Q: The target is an Asp23/Gls24 family envelope stress response protein from Pseudonocardiaceae: MTARQDLTREILAALSKVDGLRPSTPSTVSAASWVPWDWDSLAVEIGEDLVRVQVVATKLPLPALLGKANAVIRPVLARTELATARLEIVVTDVDRTAFKRDSRHRSDA

The starting design, our first baseline, is a 66-residue minibinder: PPNYRRVRAVVDVPETTIDFTILIEAESERDTLTVAAYLLGTDDVESVERVGPDVFVVRARLRIPN

Computed backbone of the complex, before any changes:
């Protein structure tokens, strides 16, 4: 039973290596009122054939960032019975700083 | 910065592609597509669909960059 808790910790540790993503904190159910999906759950959910990880993006674009997330999380799953499970990443929010590319060479427009 | 209020995306990362379902609260389809382009790094989306007054769903399937 603690194996699931240990896996959660390892997934979060792997995720911390991805610059531009952070785990979503569990919050109230307010987000459910405007989205059709049910994602008011913990940052990491481990099911029988599915691992779902909820993150906030602080950098863009998402494809490369999520590819890195997959690359760091998959080895963790590979050491477990979930080696072949589907990995679903839910971006629950995008920090506004993510739209500021590299140069802060900006007017505050 | 793009004109939008909220963004949420569900992303399935099976093997070589990433399947995006992105929910965007924005005032128009044009604003929605602008946000989506920033998020995806491309304007190559499969669809955009209005699902509420200021709520749109954008779907895309992109290759995992290597």
């Amino acid at each position: 039973m603690t194996a699931r808790q240990d896996l959660t910790r390892e997934i979060l540790a792997a995720l911390s290596k991805v610059d531009g993503l952070r785990p979503s904190t569990p919050s109230t159910v307010s987000a459910a009122s405007w989205v059709p999906w049910d994602w008011d759950s913990l940052a990491v959910e481990i099911g029988e054939d599915l691992v779902r990880v909820q993150v906030v993006a602080t950098k863009l674009p998402l494809p490369a960032l999520l590819g890195k997330a997959n690359a760091v999380i998959r080895p963790v799953l590979a050491r477990t019975e979930l080696a072949t499970a589907r990995l679903e990443i839910v971006v629950t929010d995008v920090d506004r700083t993510a739209f500021k590319r590299d140069s802060r060479h900006r007017s505050d427009a | 910065p793009p004109n939008y209020r909220r963004v949420r995306a569900v992303v399935d990362v099976p093997e070589t592609t990433i399947d995006f379902t992105i929910l965007i609260e924005a005032e128009s389809e044009r604003d929605t597509l602008t946000v989506a382009a920033y998020l995806l790094g491309t304007d190559d989306v499969e669809s955009v669909e209005r699902v509420g007054p200021d709520v749109f769903v954008v779907r895309a399937r992109l290759r995992i960059p290597n």

Where does it sit?

A: Its first strand pairs with the target strand running from Leu87 to Val91. Its second strand and helix meet a hydrophobic patch around target Leu62, Pro63 and Leu66, and its N-terminus lies against target Arg96 and Phe99. All structures and binding outcomes here are computed, not measured.

Q: Does the Y4F/E25V design outperform the baseline at binding?

A: No, they are predicted to perform alike. Binder residue 4 gives up its hydrogen bonds to target Arg96 and moves against Asp93 and Val94, while residue 25 leaves target Trp34. The pose shifts, with binder Val7 replacing Ala9 opposite target Val91. Neither mutation is kept.

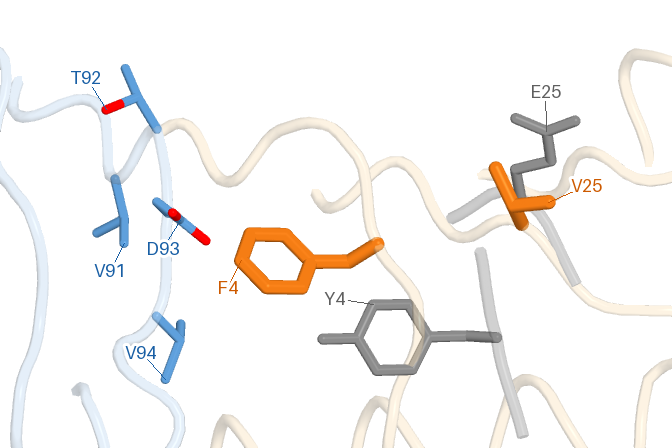
Y4F/E25V near target Val91 to Val94, with the old binder laid onto the new pose, old side chains gray, new ones orange and target residues blue. Dashes in these pictures mark polar contacts in a single prediction; a bond that most other predictions lack is treated as absent in the text.

Q: Would A9V/L40F make it bind any differently?

A: Yes, more weakly by prediction, so the baseline stands. Binder Val9 keeps the backbone hydrogen bond to target Val91 and adds packing against it and Leu62. Binder residue 40 only grazes target Pro61 and Pro63 either way. These contacts don't explain the decline.

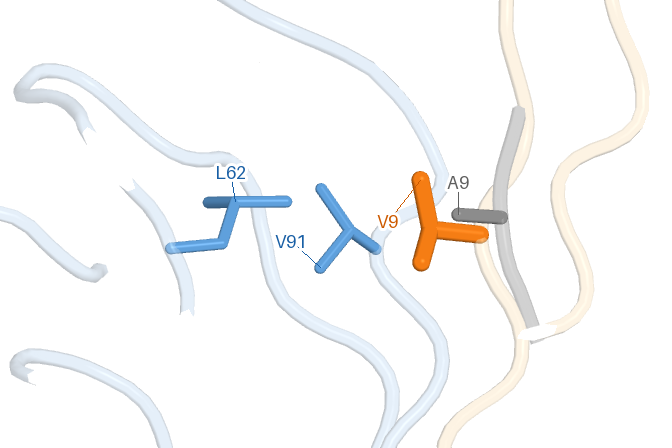
A9V beside target Leu62 and Val91.

Q: Is I18F something I'd regret ordering?

A: No, it improves predicted binding. On the binder's second strand, Ile18 touches only target Pro63, whereas Phe18 also reaches Leu66 and Gly67. The ring probably covers more of this helix, where glycine leaves room. Binder Ala9 also settles against target Val91. This becomes the baseline.

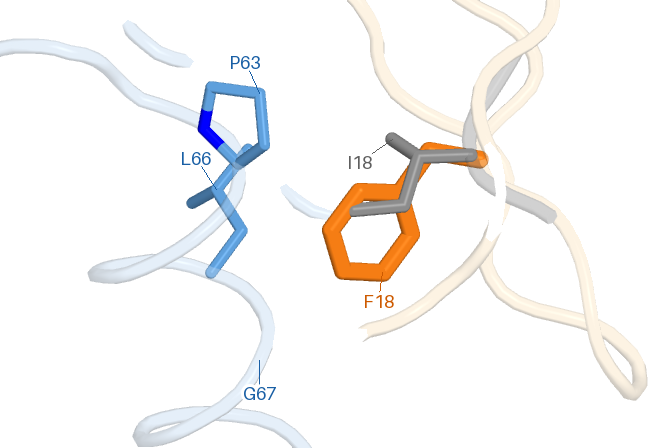
I18F with target Pro63, Leu66 and Gly67.

Q: What happens to binding with A9L/L40K?

A: It is predicted to deteriorate sharply, and both mutations are dropped. Binder Leu9 adds contact with target Leu62, Lys40 stays at the fringe, and binder Tyr4 loses target Arg96. Leucine may fit awkwardly, or lysine's charge may suit its surroundings poorly, but this pair can't separate the two.

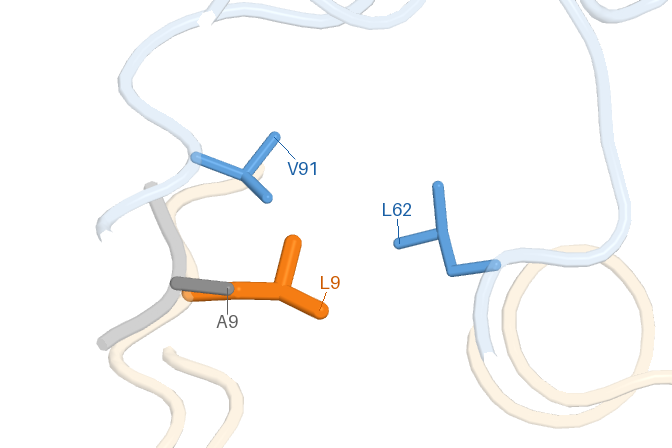
A9L beside target Leu62 and Val91.

Q: Does L39H outperform the baseline?

A: No, it is predicted to underperform badly and isn't kept. Leu39, on the binder's helix, nestles among target Leu60, Leu62, Val94 and Phe99 and shares a backbone hydrogen bond with Leu62. With histidine, the binder can't be placed reliably. A polar ring presumably suits that greasy pocket poorly.

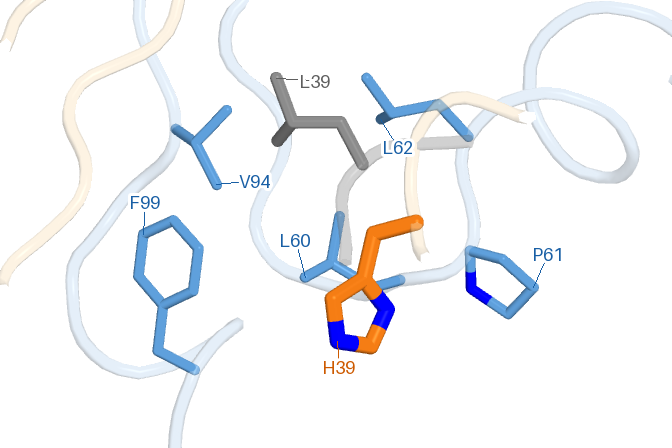
L39H with target Leu60, Pro61, Leu62, Val94 and Phe99.

Q: Would R6I/Y38L bind any differently?

A: Yes, modelled binding is weaker, so the baseline holds. Binder residue 6 trades target Trp34 for Val94, and helix residue 38 loses its aromatic contact with target Phe99. Binder Tyr4 also lets go of target Arg96. Either mutation could be responsible.

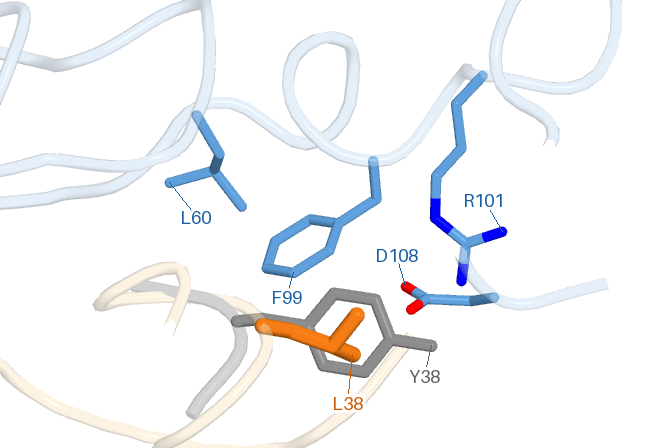
Y38L with target Leu60, Phe99, Arg101 and Asp108.

Q: Would I regret ordering R8L/D12Y?

A: Not really; predicted binding is about unchanged. Binder Leu8 loses most of arginine's packing, and Tyr12 exchanges a salt bridge to target Arg86 for contacts with Leu66 and Ile89. The strand slips, pairing binder Val10 with target Val91. Gains may offset losses, and the baseline stays.

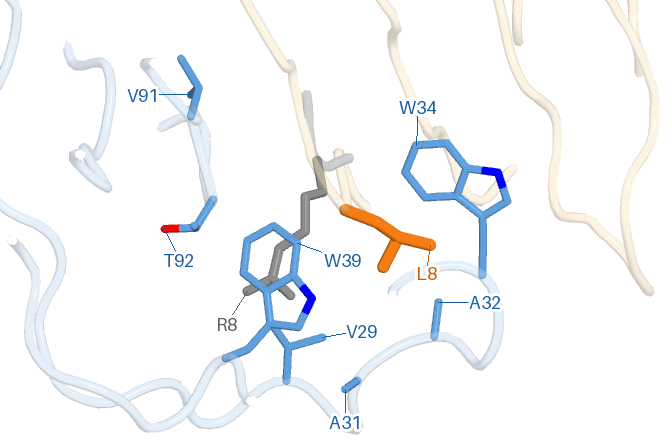
R8L with target residues including Trp34, Trp39, Val91 and Thr92.

Q: What happens when the binder carries R6P/F20A?

A: Expected binding deteriorates greatly, so neither is kept. In the baseline, binder Arg6 touches target Trp34 and binder Phe20 covers target Leu62, Pro63 and Leu66. The variant has no trustworthy pose. Proline could disrupt the first strand, and alanine could leave a hydrophobic gap.

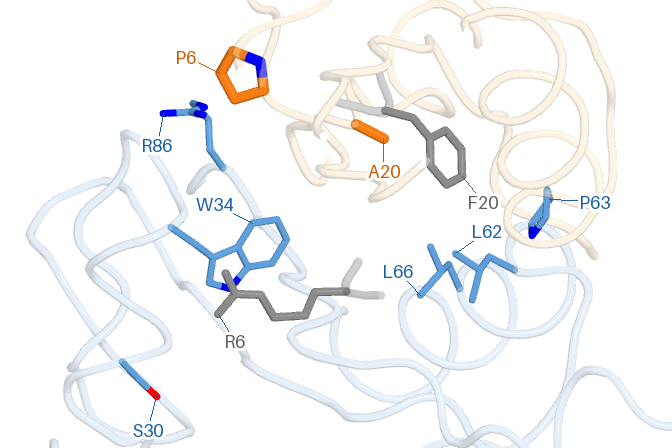
R6P/F20A laid onto the earlier design's pose, with target residues including Trp34, Leu62, Pro63 and Leu66.

Q: Does Y4F alone outperform the baseline?

A: No, the predictions put them level, and tyrosine stays. Binder Phe4 still rests against target Arg96 and Phe99 and keeps its backbone hydrogen bond to Arg96. The bond made by tyrosine's hydroxyl is gone, so it seems dispensable.

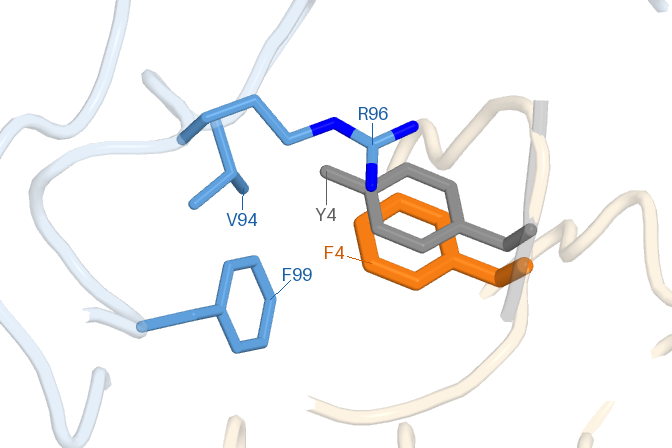
Y4F beside target Val94, Arg96 and Phe99.

Q: Would L40F by itself change binding?

A: Yes, it is predicted to weaken it, so leucine stays. Either side chain merely brushes target Pro61 and Pro63, leaving the cause unclear. This mutation might account for the earlier A9V/L40F result.

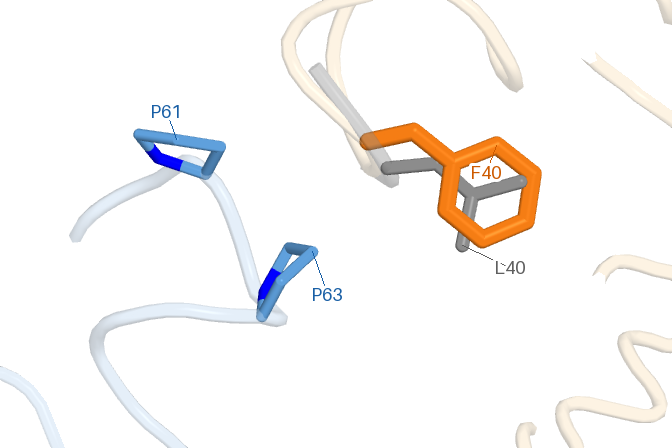
L40F near target Pro61 and Pro63.

Q: Is A9I/R63P an order I'd regret?

A: No, computed binding improves, making this the baseline. Binder Ile9 keeps alanine's contacts with target Val91 and reaches Leu62, while binder Val11 gains target Ile89. Binder residue 63 has no lasting target contact before or after. Isoleucine favors strands and plausibly fills space beside the patch, though neither mutation is tested alone.

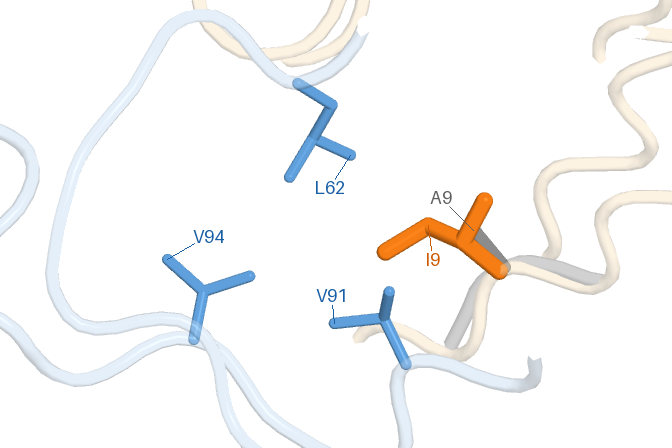
A9I with target Leu62, Val91 and Val94.

Q: What happens to binding with L23T/D54E?

A: It is expected to stay level, and the baseline is unchanged. Leu23, on the binder's second strand, lies against target Trp34, Val35 and Trp37, and the smaller threonine loses those contacts. Binder loop residue 54 doesn't engage the target in either form.

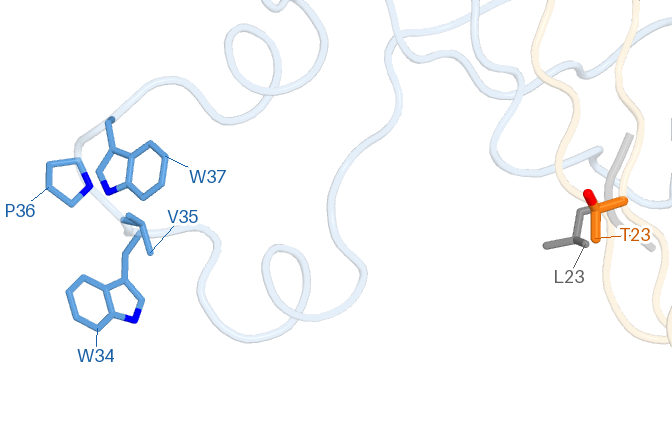
L23T with target Trp34, Val35, Pro36 and Trp37.

Q: Does V13F/L40I outperform the baseline?

A: No, it underperforms in the prediction and is set aside. Binder Val13 makes backbone hydrogen bonds to target Arg74 and Leu87. Phe13 reaches target Leu66 but loses both bonds, suggesting that its bulk pries the strand end loose. Binder Ile40 remains peripheral, yet may contribute too.

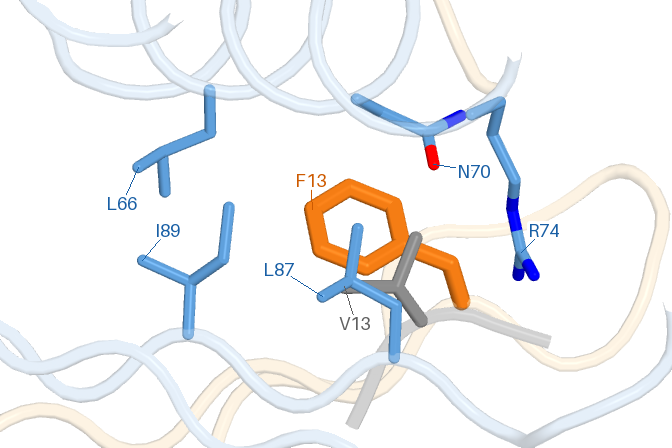
V13F with target Leu66, Asn70, Arg74, Leu87 and Ile89.

Q: Would L23T alone bind any differently?

A: No, essentially no differently as modelled, so it isn't carried forward. Binder Thr23 again loses target Trp34, Val35 and Trp37, and binder Arg6 also leaves Trp34. Touching that target loop apparently adds little.

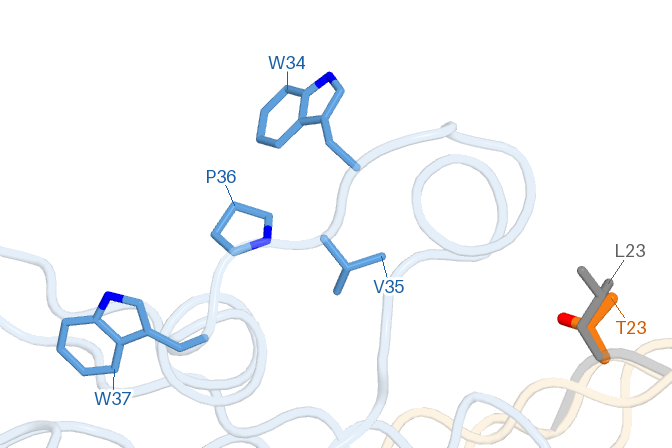
L23T beside the target loop from Trp34 to Trp37.

Q: Would I regret ordering E25M?

A: Not really; expected binding is about the same, and glutamate stays. Both side chains reach from the binder's second strand to target Trp34, so removing the charge seems to gain nothing.

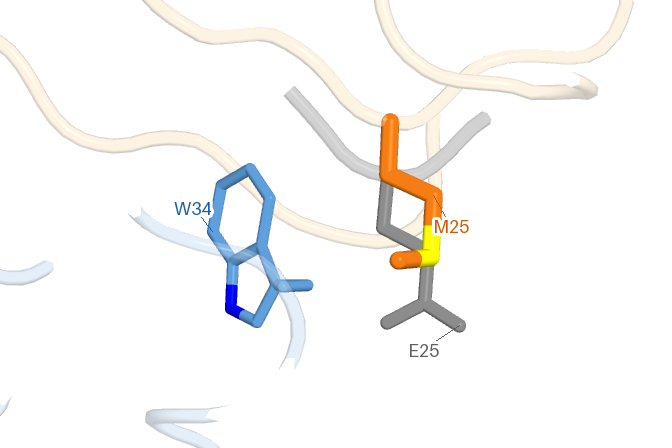
E25M beside target Trp34.

Q: What happens when the binder carries P14G/F56W?

A: Predicted binding improves, and both mutations join the baseline. Binder loop residue 14 only skims target Arg74 as proline or glycine, and residue 56, on the fourth strand, has no persistent target contact either way. The contacts don't explain the gain, which might come from within the binder's own fold.

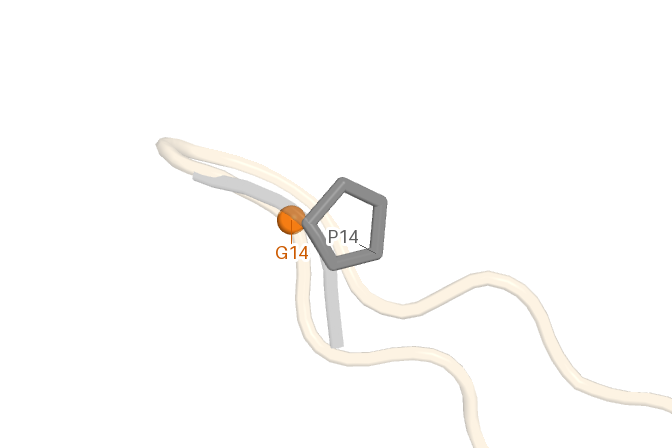
P14G, with no target residue close enough to be drawn.

Q: Which design is best overall?

A: The one carrying A9I/P14G/I18F/F56W/R63P. Its interface is confidently modelled, and it is predicted to bind far better than the start. Its sequence is: PPNYRRVRIVVDVGETTFDFTILIEAESERDTLTVAAYLLGTDDVESVERVGPDVWVVRARLPIPN

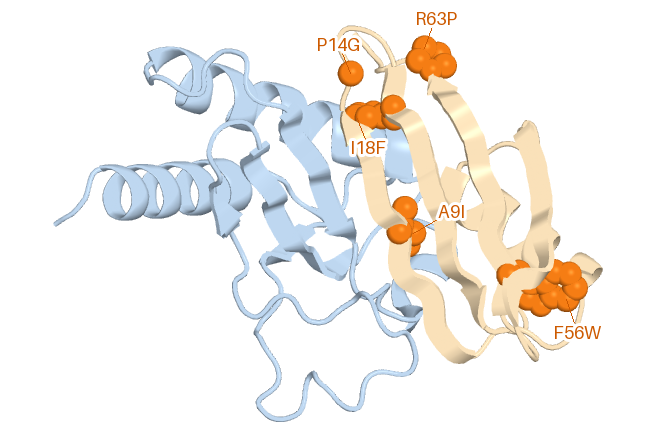
The whole final complex, target pale blue and binder pale orange, with side chains that differ from the start as orange spheres.

Q: So what does this target want from a binder?

A: The predictions favor a strand whose residues 9, 11 and 13 pair with target Val91, Ile89 and Leu87, backed by hydrophobic cover from target Leu60 to Gly67. The clearest side-chain preferences on the binder are phenylalanine at 18 and leucine at 39. Isoleucine at 9, valine at 13 and aromatic rings at 20 and 38 also look favorable, though that evidence comes from paired mutations.

They disfavor histidine at binder position 39 and phenylalanine at 40, and every design replacing Leu40 fares worse. Proline in the first strand and bulk at 13 are plausible risks. The binder's Tyr4 hydroxyl and its contacts from positions 23 and 25 appear to matter little.